Mutating a nanobody against an RT0821/Lpp0805 family surface protein

The target was an RT0821/Lpp0805 family surface protein from Roseibium, possibly a single domain of it.

Target sequence: MQVGTDDLKTPTILTGSIPSAADEAYTDLSVEDRQSIAKNFDTLDKDLASGAGLDDLKLPWLNGISGNSGTISEINSTAFTQTGCLGFKTTANTISGIKLYSGTACRDITQKFAVTALTVSDA

Starting nanobody, numbered sequentially along the chain: QVQLVESGGGLVQAGGSLRLSCAASGFISDDDTIYWYRQAPGKEREWVAAIQWSAGLTEYADSVKGRFTISRDNAKNTVYLQMNSLKPEDTAVYYCYVYQDDSYWGQGTQVTVSA

Computed backbone of the complex, before any changes:
């Protein structure tokens, strides 16, 4: 991920260049949207222990504040034991339309997941 | 604490319709999302539809889009699943679900779709 948490004050697209797939994703999906996505992973403790069925699992996220929603799919836990991270894809229904995103969510010291990387997936 | 009770299941022929209800007793927050899941014999439980309680946003599994409609009545603390154009593969026990501080499941209602 771009080192850009401080860059929220100065968007990377100020120069008029075409935004990167990551910049587009963070413009499309708010912090609260990303929290709604990550909350789903907090419910998977039993599935993470077994590993069974994660790749076929479909989970919705719905953010009543933004009005955005989507469906998480293709959850990948192959690196979870080593990194504490999951790979995933999600659709999103936003005012900008329907897009597909790829992301990474990692469990922090509090044992809660947060989205740590997100990009638009149409490439 | 919340308790969820499903009703409205039954036997129906393919192409038919059923309406399921999920009555909640206890507290449902403006931030809650209410889900329908289903589980067919020998299969894992799968998500079907979801509705955000306050804003009414909905999402559907691909297998039911265009056939099922989730709705809610906030005053009655009730969520509905209207199931149209039913297929034999929709045969399952249907569960209502909410995640608050913990997971809360209803006991389920059986839907059987005959050919």
């Amino acid at each position: 991920m771009q080192v850009g948490t401080d860059d929220l004050k100065t968007p990377t697209i100020l120069t008029g260049s075409i935004p990167s797939a990551a910049d587009e994703a963070y413009t499309d999906l708010s912090v609260e949207d990303r929290q709604s996505i990550a909350k789903n992973f907090d419910t998977l403790d039993k599935d993470l222990a077994s590993g069974a069925g994660l790749d076929d699992l479909k989970l919705p996220w719905l953010n009543g504040i933004s009005g955005n929603s989507g469906t998480i799919s293709e959850i990948n836990s192959t690196a979870f034991t080593q990194t504490g991270c999951l790979g995933f894809k999600t659709t999103a229904n936003t005012i900008s339309g329907i897009k597909l995103y790829s992301g990474t969510a990692c469990r922090d010291i509090t044992q809660k997941f947060a989205v740590t990387a997100l990009t638009v997936s149409d490439a | 604490q919340v308790q969820l009770v499903e009703s409205g299941g039954g036997l129906v022929q393919a192409g038919g319709s059923l309406r399921l209800s999920c009555a909640a007793s206890g507290f449902i927050s403006d931030d809650d999302t209410i889900y329908w899941y289903r589980q067919a014999p020998g299969k894992e439980r799968e998500w079907v539809a979801a509705i955000q309680w306050s804003a009414g946003l909905t999402e559907y599994a691909d297998s039911v889009k265009g056939r099922f409609t989730i709705s809610r009545d906030n005053a009655k603390n009730t969520v509905y699943l209207q199931m149209n154009s039913l297929k034999p593969e929709d045969t399952a026990v249907y569960y209502c679900y909410v995640y608050q501080d913990d997971s809360y499941w209803g006991q389920g209602t059986q839907v059987t779709v005959s050919a």

All the structures and effects on binding described here came from computation, and none was measured in an experiment.

In the first trial, we evaluated A55→S in the binder's CDR2, and the predicted effect on binding was favorable. Serine lay against the target's G64 just as alanine had, while the binder's L57 picked up a contact with target S69. The new hydroxyl showed no hydrogen bond to the target, so the benefit may have come from a small adjustment of the loop. S55 entered the baseline, our best design so far.

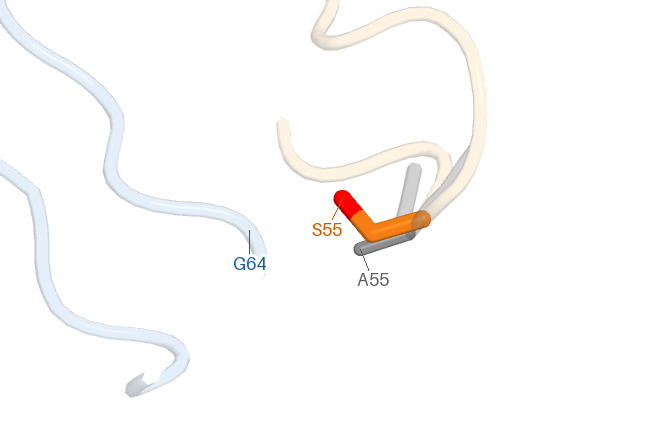
A55→S beside target G64, with the old side chain in gray, the new one in orange and the target in blue. Throughout, dashed lines are the polar contacts of just the one model drawn; the text goes by what most predictions agree on, which may be fewer bonds.

Think of the next mutation, L57→A in CDR2, as a large downgrade to predicted binding. Leucine had spanned the target's L62, G67 and S69, whereas alanine only grazed L62 and G67. A methyl group was probably too short to cover that patch, and we kept leucine.

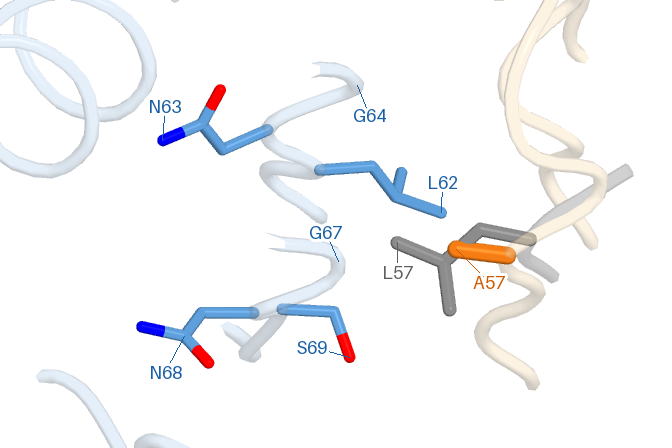
L57→A with target L62, G67, S69 and their neighbors.

The I34→F mutation in CDR1 compromised predicted affinity and was dropped. Neither side chain had a lasting contact with the target, so the interface offered no explanation. The larger ring may have fitted poorly within the nanobody itself.

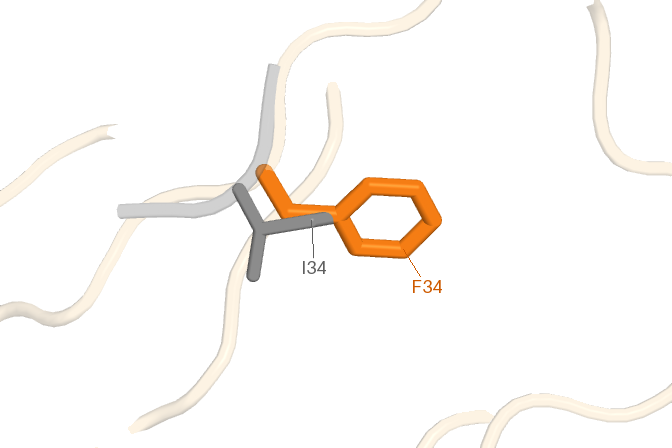
I34→F, with no target residue near enough to be drawn.

Back in CDR2, we tested L57→Y, and the computed verdict was strongly unfavorable. Leucine had rested on target L62, G67 and S69, but with tyrosine the complex could not be modelled reliably. Perhaps the rigid ring was too bulky, though we had no trustworthy structure to show it. The baseline stood.

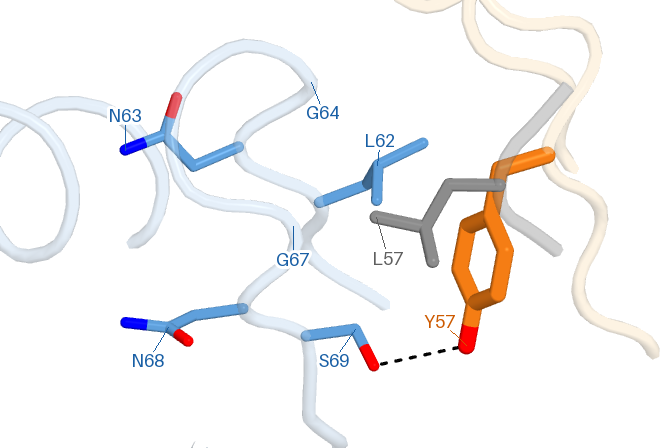
L57→Y facing the target stretch that includes L62, G67 and S69.

E59→D, also in CDR2, amounted to a major downgrade in predicted binding. Glutamate had touched the target's P60, L62, S69 and G70 and hydrogen-bonded to S69 and N93. With aspartate, the binder's placement became uncertain. Aspartate carries the same charge on a chain one carbon shorter, which suggested that reach mattered. E59 stayed.

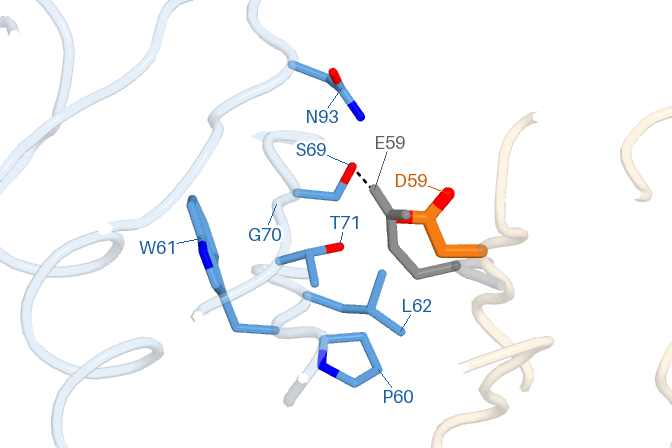
E59→D among target residues including L62, S69, G70 and N93.

The Q52→E mutation in CDR2 boosted predicted affinity. Glutamine had leaned on target L62 and G64, and glutamate formed a hydrogen bond to the G64 backbone, for which a carboxylate is a good acceptor. Elsewhere, the backbone of binder D31 bonded to target K39, binder Y35 bonded to target N40, and binder L57 reached target N63, although binder Y99 lost touch with K39. The gain may therefore have reflected better seating overall. We carried E52 forward.

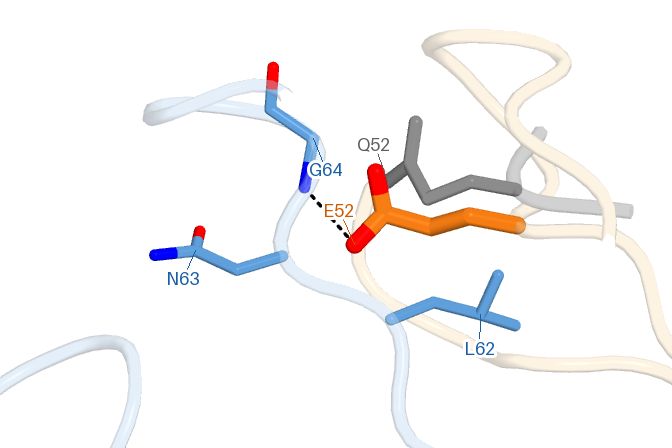
Q52→E next to target L62, N63 and G64.

We then evaluated T33→D in CDR1, and the prediction was favorable. Threonine had only touched the target's L62. Aspartate kept that contact and added a salt bridge to target K39, a positive charge that a neutral hydroxyl could not balance. That pairing apparently outweighed the loss of contact between binder S55 and target G64, and D33 joined the baseline.

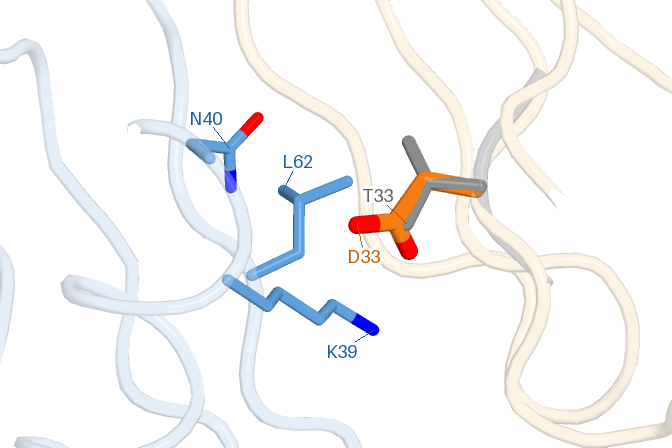
T33→D with target K39, N40 and L62.

Think of A50→P in CDR2 as a steep downgrade to modelled binding. Proline retained alanine's contact with target P60 and added one with L62, and binder W47 gained a hydrogen bond to the target's K58 backbone. However, the binder's D33 and E52 came away from L62, and its L57 from S69. Proline restricts the backbone and lacks an amide hydrogen, so it may have distorted the strand supporting this region. We stayed with alanine.

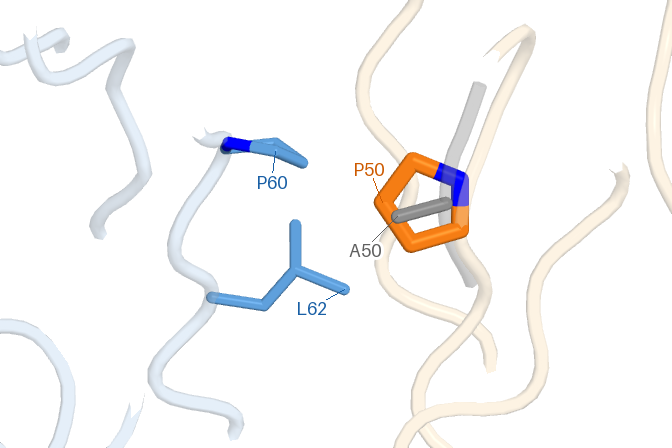
A50→P against target P60 and L62.

In CDR3, the Y99→T mutation severely compromised predicted affinity. Tyrosine had lain against D42 and T43 on a target helix, while threonine held no stable contact. The binder also lost the hydrogen bond from Y35 to target N40, along with the contacts of W47 with target L59 and E52 with target L62. The ring seemed to steady the wider interface, and it was retained.

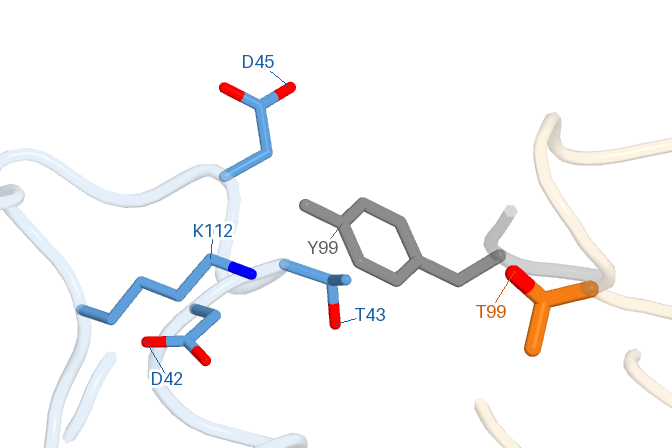
Y99→T near target D42, T43, D45 and K112.

When we assessed D31→Q in CDR1, the computed effect on binding was neutral. Both residues hydrogen-bonded to the target's K39 through their own backbone, which probably explained why the side chain mattered so little. The baseline kept D31.

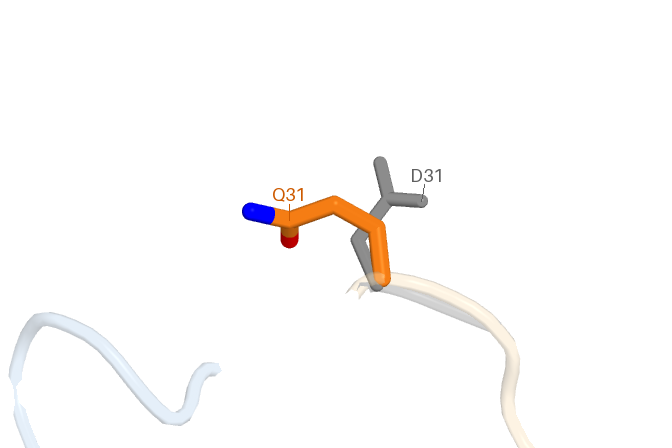
D31→Q, shown without target residues because none was close enough to draw.

L57→K in CDR2 came out as a downgrade to predicted binding, and we set it aside. Leucine had by then been covering target L62, N63, G67 and S69. Lysine still touched L62 and made a hydrogen bond to the G67 backbone, but gave up the remaining packing. Its slim, charged chain did less harm than alanine or tyrosine had, yet the patch appeared to prefer a branched hydrophobic group.

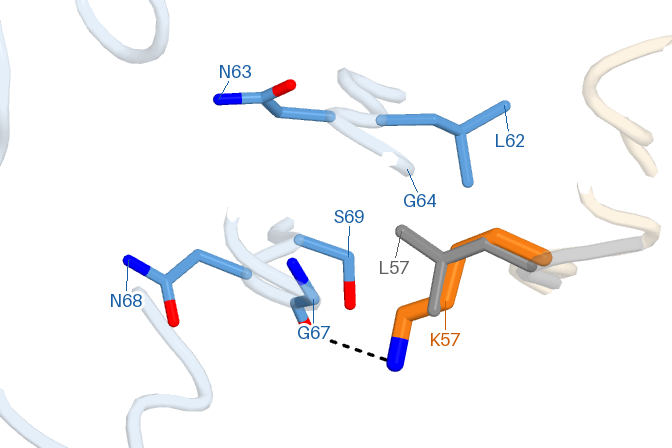
L57→K alongside target L62, N63, G67 and S69.

The D33→I mutation in CDR1 lowered predicted affinity. Isoleucine preserved the contact with target L62 but could not form the salt bridge to K39. The binder's Y35, E52 and Y97 also lost their respective contacts with target N40, L62 and T43. Since threonine and isoleucine both touched L62 and both trailed aspartate, the charge was the likely advantage. D33 remained.

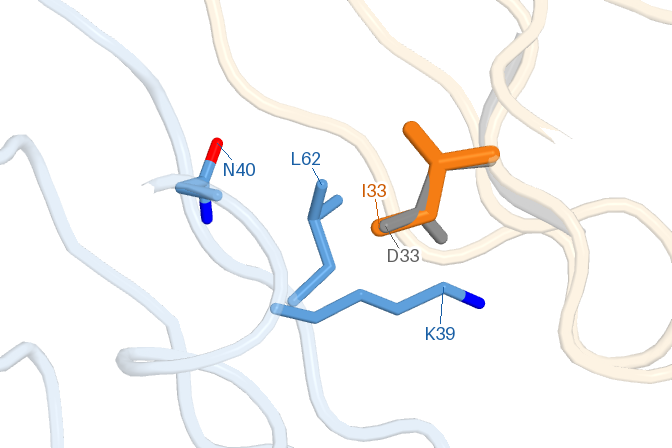
D33→I beside target K39, N40 and L62.

We evaluated Y35→T in CDR1, and the predicted call was unfavorable. Tyrosine had put its ring against target P60 and hydrogen-bonded to N40. Threonine also has a hydroxyl, but it was presumably too short for either job and made no persistent contact. Binder W47 gained a bond to the target's K58 backbone, while binder L57 slipped off target S69. We kept tyrosine.

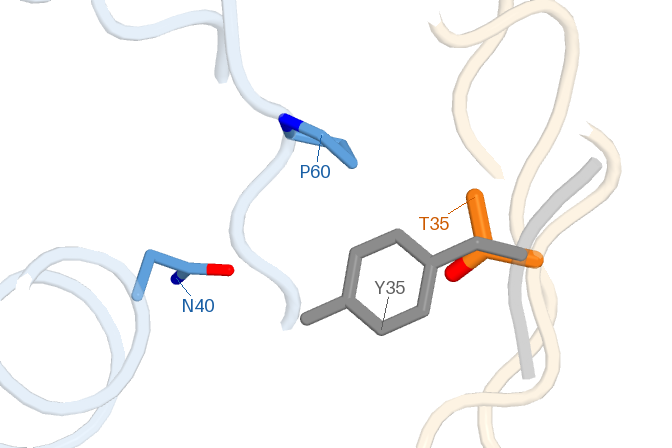
Y35→T with target N40 and P60.

Think of Y99→R in CDR3 as a large downgrade to expected binding. Arginine kept tyrosine's contact with target T43 but lost D42, and it formed no salt bridge despite the nearby acids. Binder E59 gained a hydrogen bond to target T71, but the binder's D31, Y35 and W47 let go of target K39, N40 and L59, respectively. Together with the threonine result, this suggested that the site needed a broad ring more than length or polarity. Y99 stayed in place.

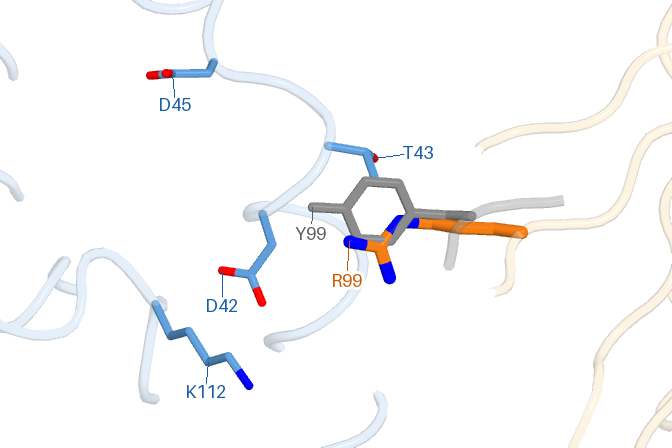
Y99→R near target D42, T43, D45 and K112.

The D101→N mutation in CDR3 left predicted affinity about the same. Aspartate's salt bridge to target K112 became a hydrogen bond from the similarly sized asparagine, so a neutral polar partner seemed sufficient for this lysine. With no clear gain, the baseline retained D101.

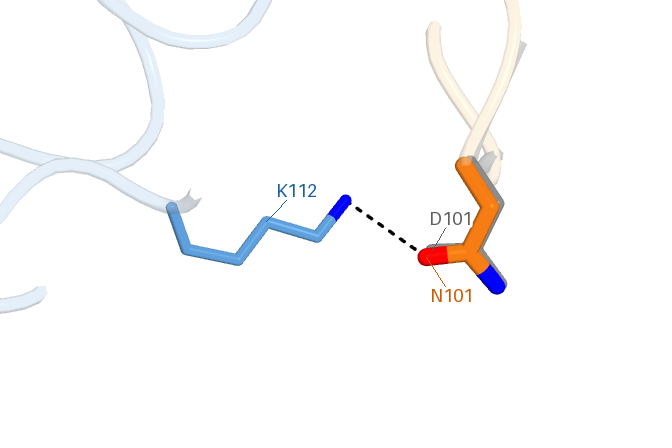
D101→N next to target K112.

We tested E59→S in CDR2, and the computed result was strongly unfavorable. Serine still touched target L62, but glutamate's packing against S69 and G70 and its hydrogen bonds to S69 and N93 were gone. The binder's D33 and E52 also lost target L62, and its W47 lost target L59. As with aspartate, the shorter side chain probably could not reach the polar partners, and we kept glutamate.

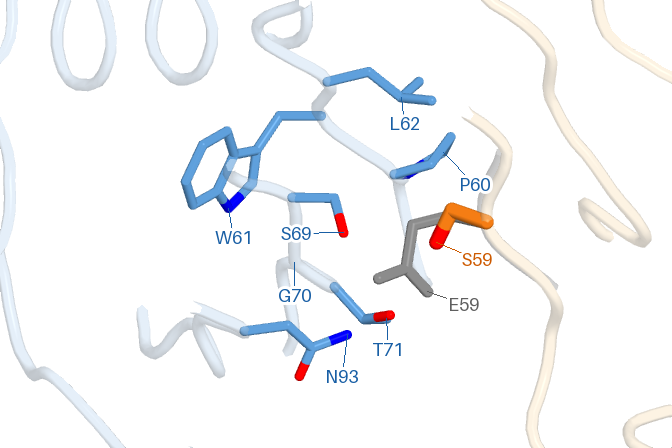
E59→S among target residues including L62, S69, G70 and N93.

The best design overall combined A55→S, Q52→E and T33→D. Its predicted binding was far better than that of the starting nanobody, and its interface was modelled with confidence.

Final sequence: QVQLVESGGGLVQAGGSLRLSCAASGFISDDDDIYWYRQAPGKEREWVAAIEWSSGLTEYADSVKGRFTISRDNAKNTVYLQMNSLKPEDTAVYYCYVYQDDSYWGQGTQVTVSA

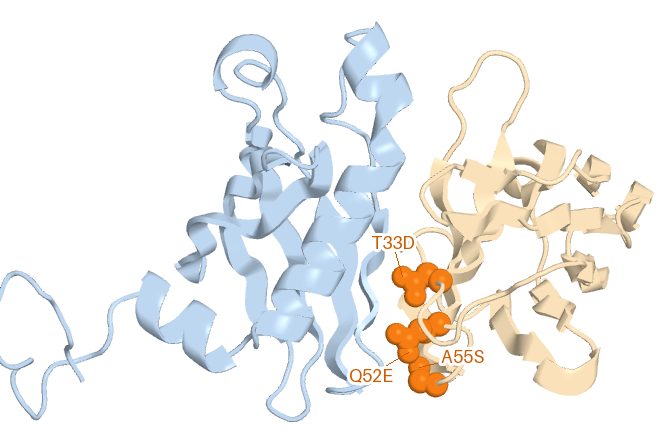
The final complex, with the target in pale blue, the binder in pale orange and the mutated side chains as orange spheres.

So what did this target want from a binder? Along its strands, the predictions favored a full-length glutamate at binder position 59, bonding to target S69 and N93, and a medium-sized hydrophobic leucine at 57, covering target L62 through S69. Binder W47 and a small A50 lay against target P60. By the target's G64 loop, glutamate at 52 accepted a backbone hydrogen bond, and serine was preferred to alanine at 55 for less clear reasons.

On the target's helix, the predictions favored aspartate at binder position 33 to pair with K39, tyrosine at 35 to link N40 with P60, and tyrosine at 99 to lie on D42 and T43. Binder positions 31 and 101 each tolerated a neutral amide in place of an acid.

The predictions argued against shortening binder position 59, putting a tiny, aromatic or charged residue at 57, replacing either tested tyrosine, removing the charge at 33, or introducing proline at 50 or phenylalanine at 34. In these models, a new contact seldom paid off when it cost the binder its established ones.